The target is region 4 of Sigma-70 from Anaerotignum.

Target sequence: MTLEELREAQKISRDIIKLLDEKDKAEAAGDLAEVERLYHDMRICNYKLRTIKAAIDRIPDLRIRTAAICRYLLDMSWRDVAQHLGQEETPDGIRAALERHIRKCGGMYDE

Starting nanobody, numbered sequentially along the chain: EVQLVESGGGVVQPGGSLRLSCVASRIISDERPAAWYRQTPGNQRDWLATILSGGSTMYADSVKGRFTVSRDNAKNTVYLQMNSLRPEDTALYYCRDVDYLYWGQGTLVTVSS

Every structure and binding outcome here is computed rather than measured.

The first variant is V98L, in the binder's CDR3, and the predicted call is that it reduces binding. Valine rests against target K53 and L73, whereas leucine gives up that packing and makes a backbone hydrogen bond to target K53. The pose shifts, and binder Y37 loses its hydrogen bond to the backbone of target L74, which suggests that the longer side chain fits poorly. The starting design remains the incumbent, the best so far and the base for the next variant.

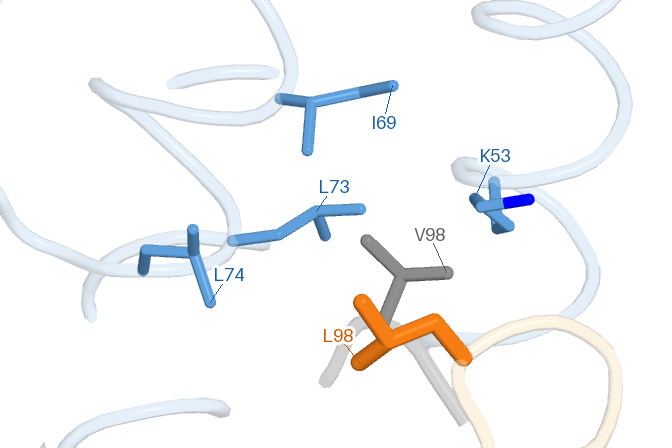
V98L near target K53, I69, L73 and L74, with the old side chain in gray, the new one in orange and target residues in blue. The close-ups each come from a single predicted structure, whose polar contacts are dashed; only those that persist from model to model count as bonds in the text.

On this prediction, D99H/Y102H would make binding much weaker. In the incumbent, D99 forms a salt bridge with target K53, and Y102 lies against target I16, L20 and N46. Histidine lacks the negative charge of one and offers less nonpolar surface than the other. The variant has no reliable pose, and either edit could be responsible.

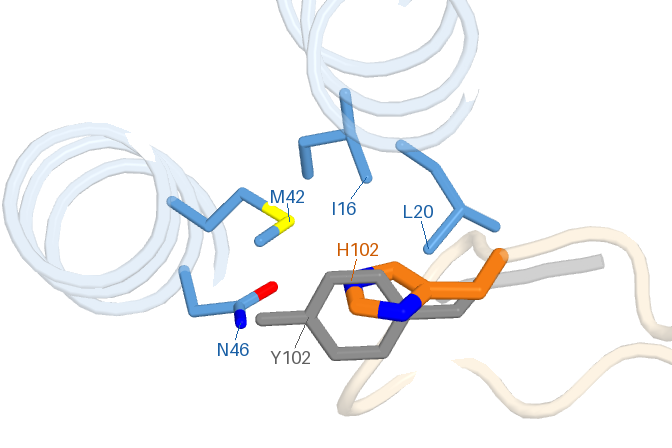
Y102H with target I16, L20, M42 and N46.

Modelled binding after V98W/D99N is sharply reduced, and the nanobody cannot be placed with confidence. Tryptophan may be too bulky for the space beside target K53 and L73, while asparagine removes the charge that pairs with that lysine. The two effects cannot be separated.

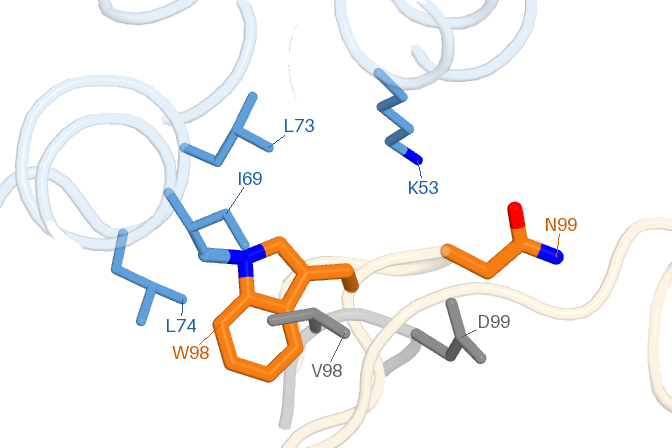
V98W/D99N with target K53, I69, L73 and L74.

The predicted affinity class for L101F is improved. Leucine at this CDR3 position contacts target L49. Phenylalanine keeps that contact, reaches target L73 and adds a backbone hydrogen bond to target N46. In this setting, those gains plausibly outweigh the contact lost between binder Y102 and target I16. This variant becomes the incumbent.

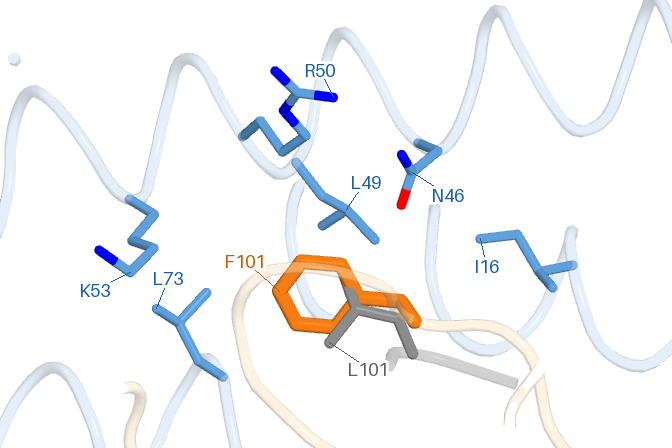
L101F with target I16, N46, L49, R50, K53 and L73.

For D99Y/Y100N, the predicted call is a large loss of binding, with no dependable pose. Binder Y100 only grazes target N46 and R50, so the likelier cost is removing the salt bridge from D99 to target K53, although the pair does not isolate it.

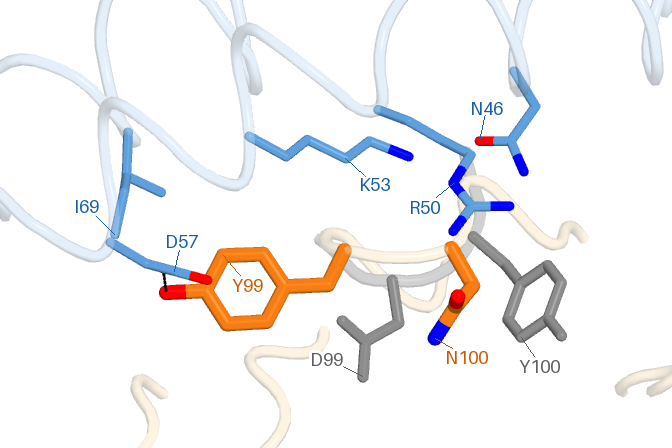
D99Y/Y100N with target N46, R50, K53, D57 and I69.

As modelled, M58A would make binding much weaker. This CDR2 methionine stretches across target C70, M76 and H84. Alanine reaches only target H84, through packing and a backbone hydrogen bond, and binder Y102 also leaves target N46. A long, flexible, nonpolar side chain seems necessary to fill this patch.

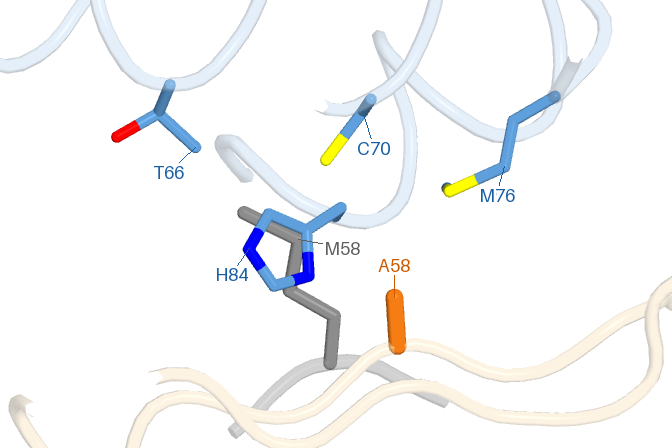
M58A with target T66, C70, M76 and H84.

After V98A, expected binding to the target is greatly reduced. The incumbent's valine nestles against target K53, L73 and L74, all of which alanine scarcely reaches. Taken with V98L, this suggests a site sized for valine, where both shorter and longer side chains lose packing.

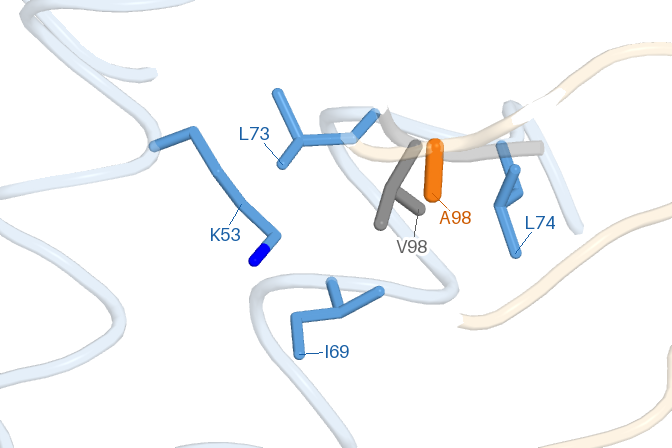
V98A with target K53, I69, L73 and L74.

Computed affinity for L52I/M58V is severely compromised, and no trustworthy pose emerges. Binder L52 is only lightly engaged with target T66 and C70, whereas M58 covers target C70, M76 and H84. Shortening the methionine is the likelier cause given M58A, but the changed branching at binder position 52 may also matter.

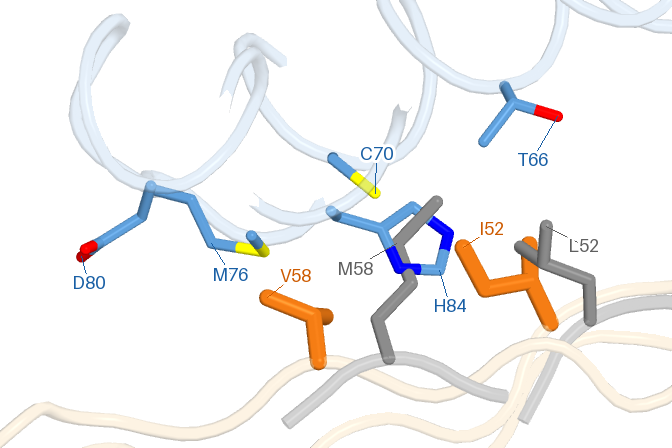
L52I/M58V with target T66, C70, M76, D80 and H84.

For P33E/D99Q, the predicted call is enhanced binding. Glutamine gives up the salt bridge to target K53, and the new CDR1 glutamate takes it over, replacing a proline that leaned on target I69. This handover may explain why D99 is now dispensable, even though E33 sits near the like charge of target D57.

Binder Q44, R45 and L52 gain contacts with target I17, L20 and I69, respectively. Binder Y37 and R96 lose their hydrogen bonds to target L74 and S13, and binder W47 leaves target D80. Neither edit can be credited alone, and both join L101F in the incumbent.

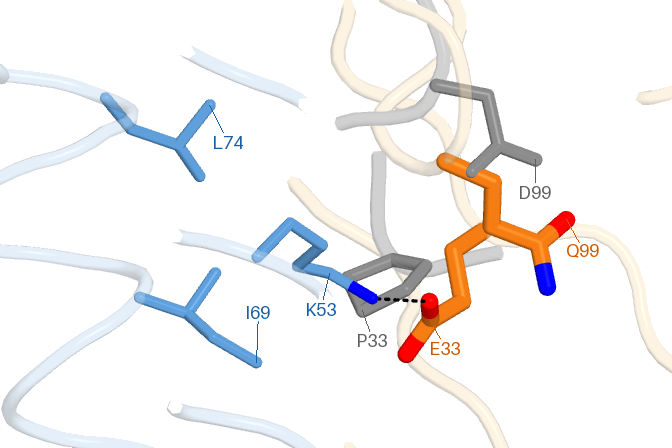
P33E/D99Q with target K53, I69 and L74.

On this prediction, Y59R/F101Y would make binding far weaker. The backbone hydrogen bond between binder Y59 and target H84 disappears, and arginine finds no lasting partner. Tyrosine at binder position 101 trades the phenylalanine's contacts with target L49, R50, K53 and L73 for packing and a backbone hydrogen bond at target N46. The pose shifts, and either edit could be driving it.

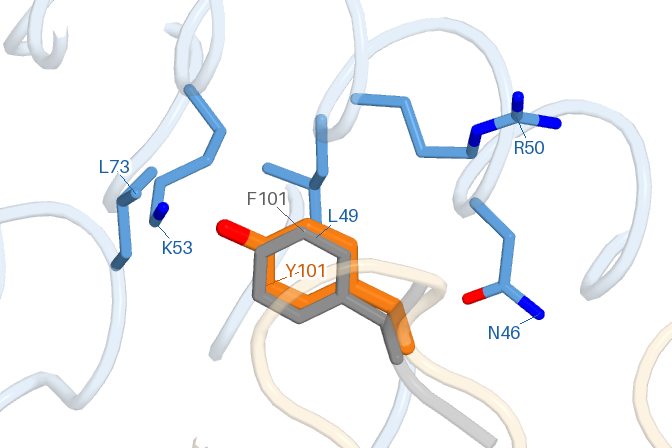
F101Y with target N46, L49, R50, K53 and L73.

Modelled binding after Y100N/F101Y is strongly reduced. Asparagine loses the packing and backbone hydrogen bond that Y100 makes with target R50, while Y101 keeps the phenylalanine's neighbours. Releasing target R50 may be costly, as may placing a hydroxyl near leucines. Binder Y37, S56 and R96 all gain hydrogen bonds, however, so the contacts do not fully explain the drop.

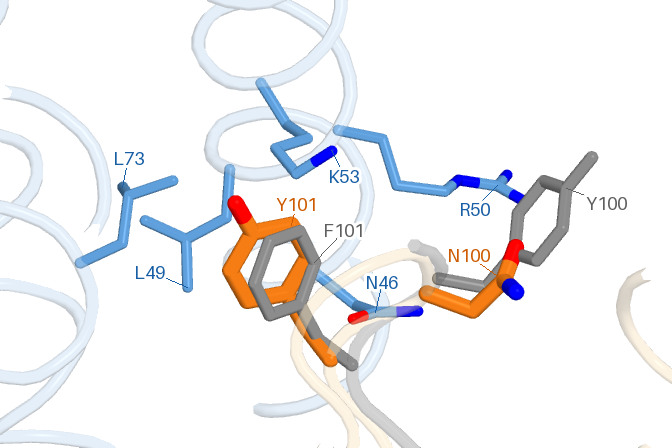
Y100N/F101Y with target N46, L49, R50, K53 and L73.

The predicted affinity class for Y100G is essentially unaltered. Glycine loses the ring's contact with target R50 but retains the backbone hydrogen bond to it. In this setting the main chain appears to matter more than the side chain. The incumbent keeps Y100.

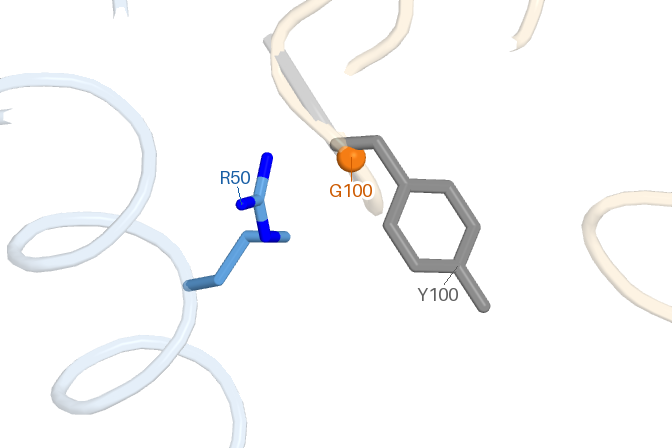
Y100G with target R50.

For F101V/Y102D, the predicted call is much reduced binding. Valine holds on to target L49 but no longer reaches target R50, K53 or L73. Aspartate replaces a tyrosine that merely brushes target R50, and it hydrogen bonds to target N46. Binder Q39 also gains a hydrogen bond to target D21. The cost may come from trading packing for polar contacts, or from the added charge.

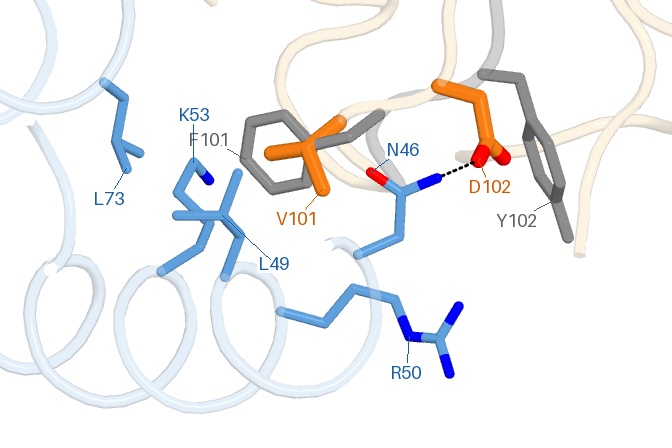
F101V/Y102D with target N46, L49, R50, K53 and L73.

As computed, A35L would make binding much weaker. The incumbent's CDR1 alanine has no consistent target contact, and leucine reaches target L74. Binder Q99 also gains contact with target K53, but binder T50 loses target L74, W47 loses target M76 and Q44 loses target I17. The larger side chain probably makes its own contact by crowding out others.

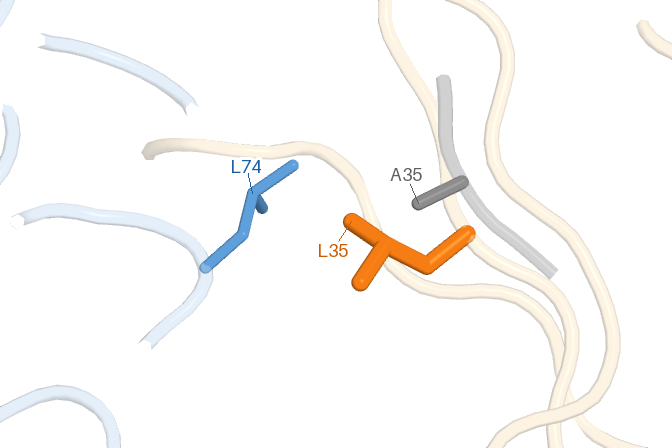
A35L with target L74.

After R96Y/F101W, predicted binding is sharply reduced. Neither arginine nor tyrosine at binder position 96 does more than skim the target near I16 and L49. Tryptophan keeps target L49, R50 and L73, leaves target K53, and gains packing and a backbone hydrogen bond at target N46. Binder Y100 loses its backbone hydrogen bond to target R50, perhaps because the larger ring displaces the loop, though R96Y could also contribute. A new salt bridge from binder R45 to target D24 does not make up the difference.

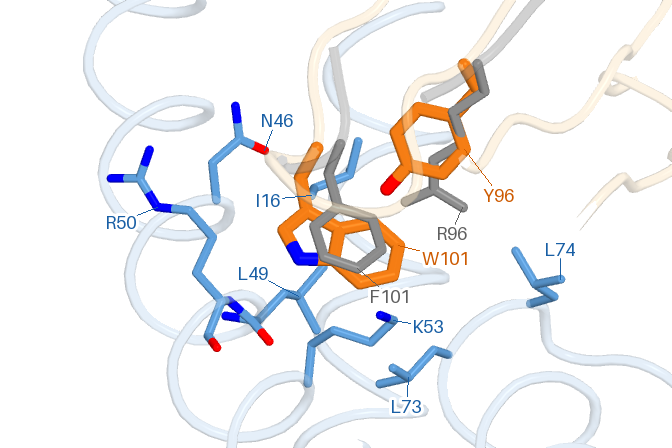
R96Y/F101W with target I16, N46, L49, R50, K53, L73 and L74.

Computed affinity for V98G/F101Y is heavily compromised. Glycine forfeits the valine's contact with target L74, and tyrosine stays on target L49, K53 and L73 but leaves target R50. Contacts with target I17, L20 and I69 also go, although binder Y37 and W47 regain target L74 and D80. The result agrees with V98A, but the tyrosine may share the blame.

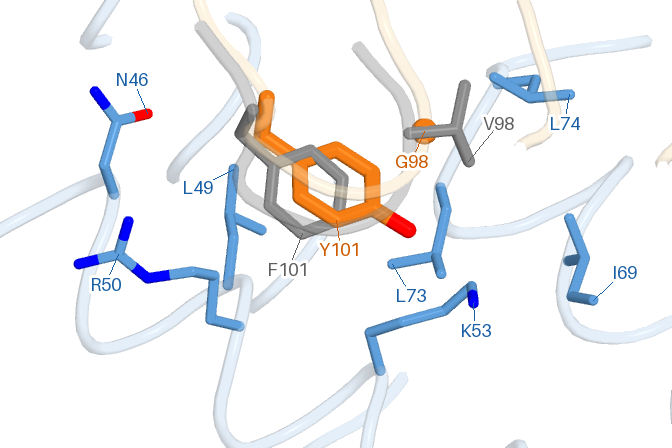
V98G/F101Y with target N46, L49, R50, K53, I69, L73 and L74.

For Y100F/F101G, the predicted call is enhanced binding. Phenylalanine at binder position 100 still lies against target R50, but the backbone hydrogen bond moves from that arginine to target N46. Glycine gives up the ring that covered target L49, R50, K53 and L73.

Elsewhere, binder A35 settles against target L74, Y37 recovers its hydrogen bond to that leucine's backbone, and W47 returns to target D80, while binder Q44 and R45 leave target I17 and L20. Removing the ring may let the nanobody sit closer around target L74, so packing from position 101 appears replaceable when other contacts compensate. Neither edit is isolated, and both enter the incumbent alongside P33E/D99Q.

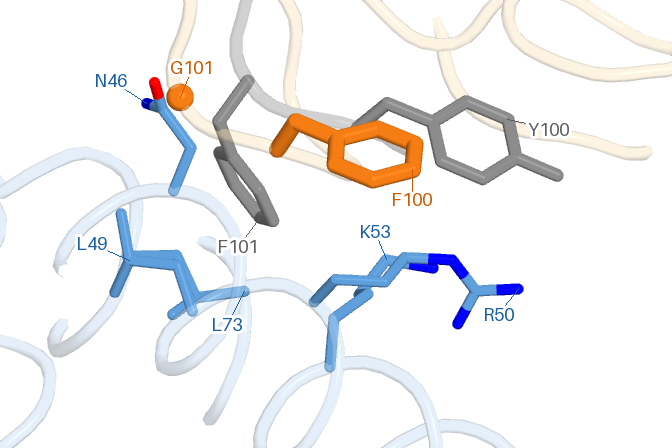
Y100F/F101G with target N46, L49, R50, K53 and L73.

On this prediction, A35P/L52I would make binding far weaker, and the complex has no reliable pose. Binder A35 now touches target L74, while L52 only grazes target T66 and I69. Proline removes a backbone hydrogen bond donor and may distort the strand beneath the interface. L52I also appears in the poorly placed L52I/M58V variant, so it cannot be ruled out.

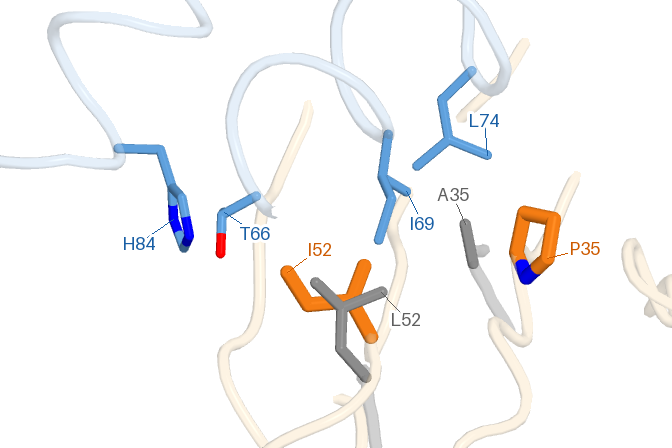
A35P/L52I with target T66, I69, L74 and H84.

Modelled binding after Q99P/F100Y is about unchanged. Where glutamine hardly engages the target, proline rests against target R50 and K53 and forms a main-chain hydrogen bond with the backbone of R50. Tyrosine keeps the phenylalanine's contacts and adds packing against target N46. Binder V98 loses target K53, which may cancel these gains. The incumbent stays as it is.

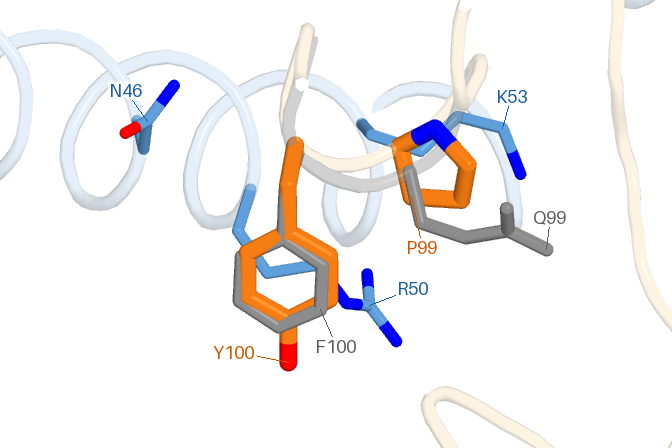
Q99P/F100Y with target N46, R50 and K53.

The best design overall carries P33E/D99Q/Y100F/L101G relative to the start. It is predicted to bind far better than the starting nanobody, with a confidently modelled interface.

Final sequence: EVQLVESGGGVVQPGGSLRLSCVASRIISDEREAAWYRQTPGNQRDWLATILSGGSTMYADSVKGRFTVSRDNAKNTVYLQMNSLRPEDTALYYCRDVQFGYWGQGTLVTVSS

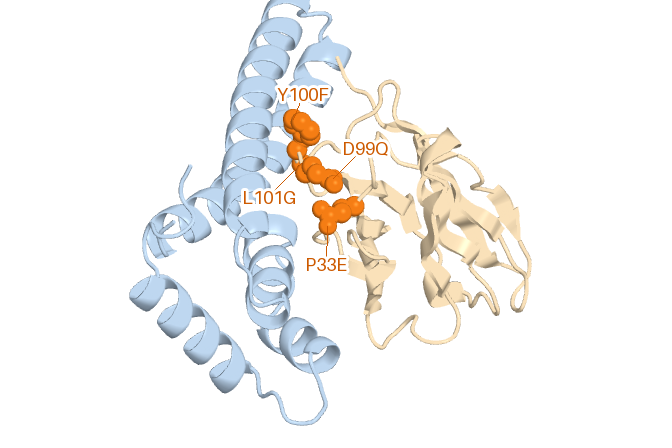
The whole final complex, with the target in pale blue, the binder in pale orange and the side chains that differ from the start as orange spheres.

The predictions favor a binder that fits closely over the target's nonpolar surface around C70, L74 and M76. That means a long methionine at binder position 58, a compact valine at 98 and a small alanine at 35. Binder Y37, W47, T50 and R96 support this patch, and W103 covers target I17 and L20. They also favor an acidic partner for target K53, supplied by binder E33 or D99, and a CDR3 backbone that hydrogen bonds to target N46 or R50. Binder positions 100 and 101 are best chosen together: phenylalanine improves on leucine at 101 beside Y100, yet F100 with G101 does better still.

The predictions argue against shortening binder M58, resizing V98, enlarging A35 or leaving target K53 without an acid. Proline at binder position 35, isoleucine at 52, asparagine at 100, tyrosine or tryptophan at 101, and histidine or aspartate at 102 also warrant caution, although each appears only in variants with a second edit.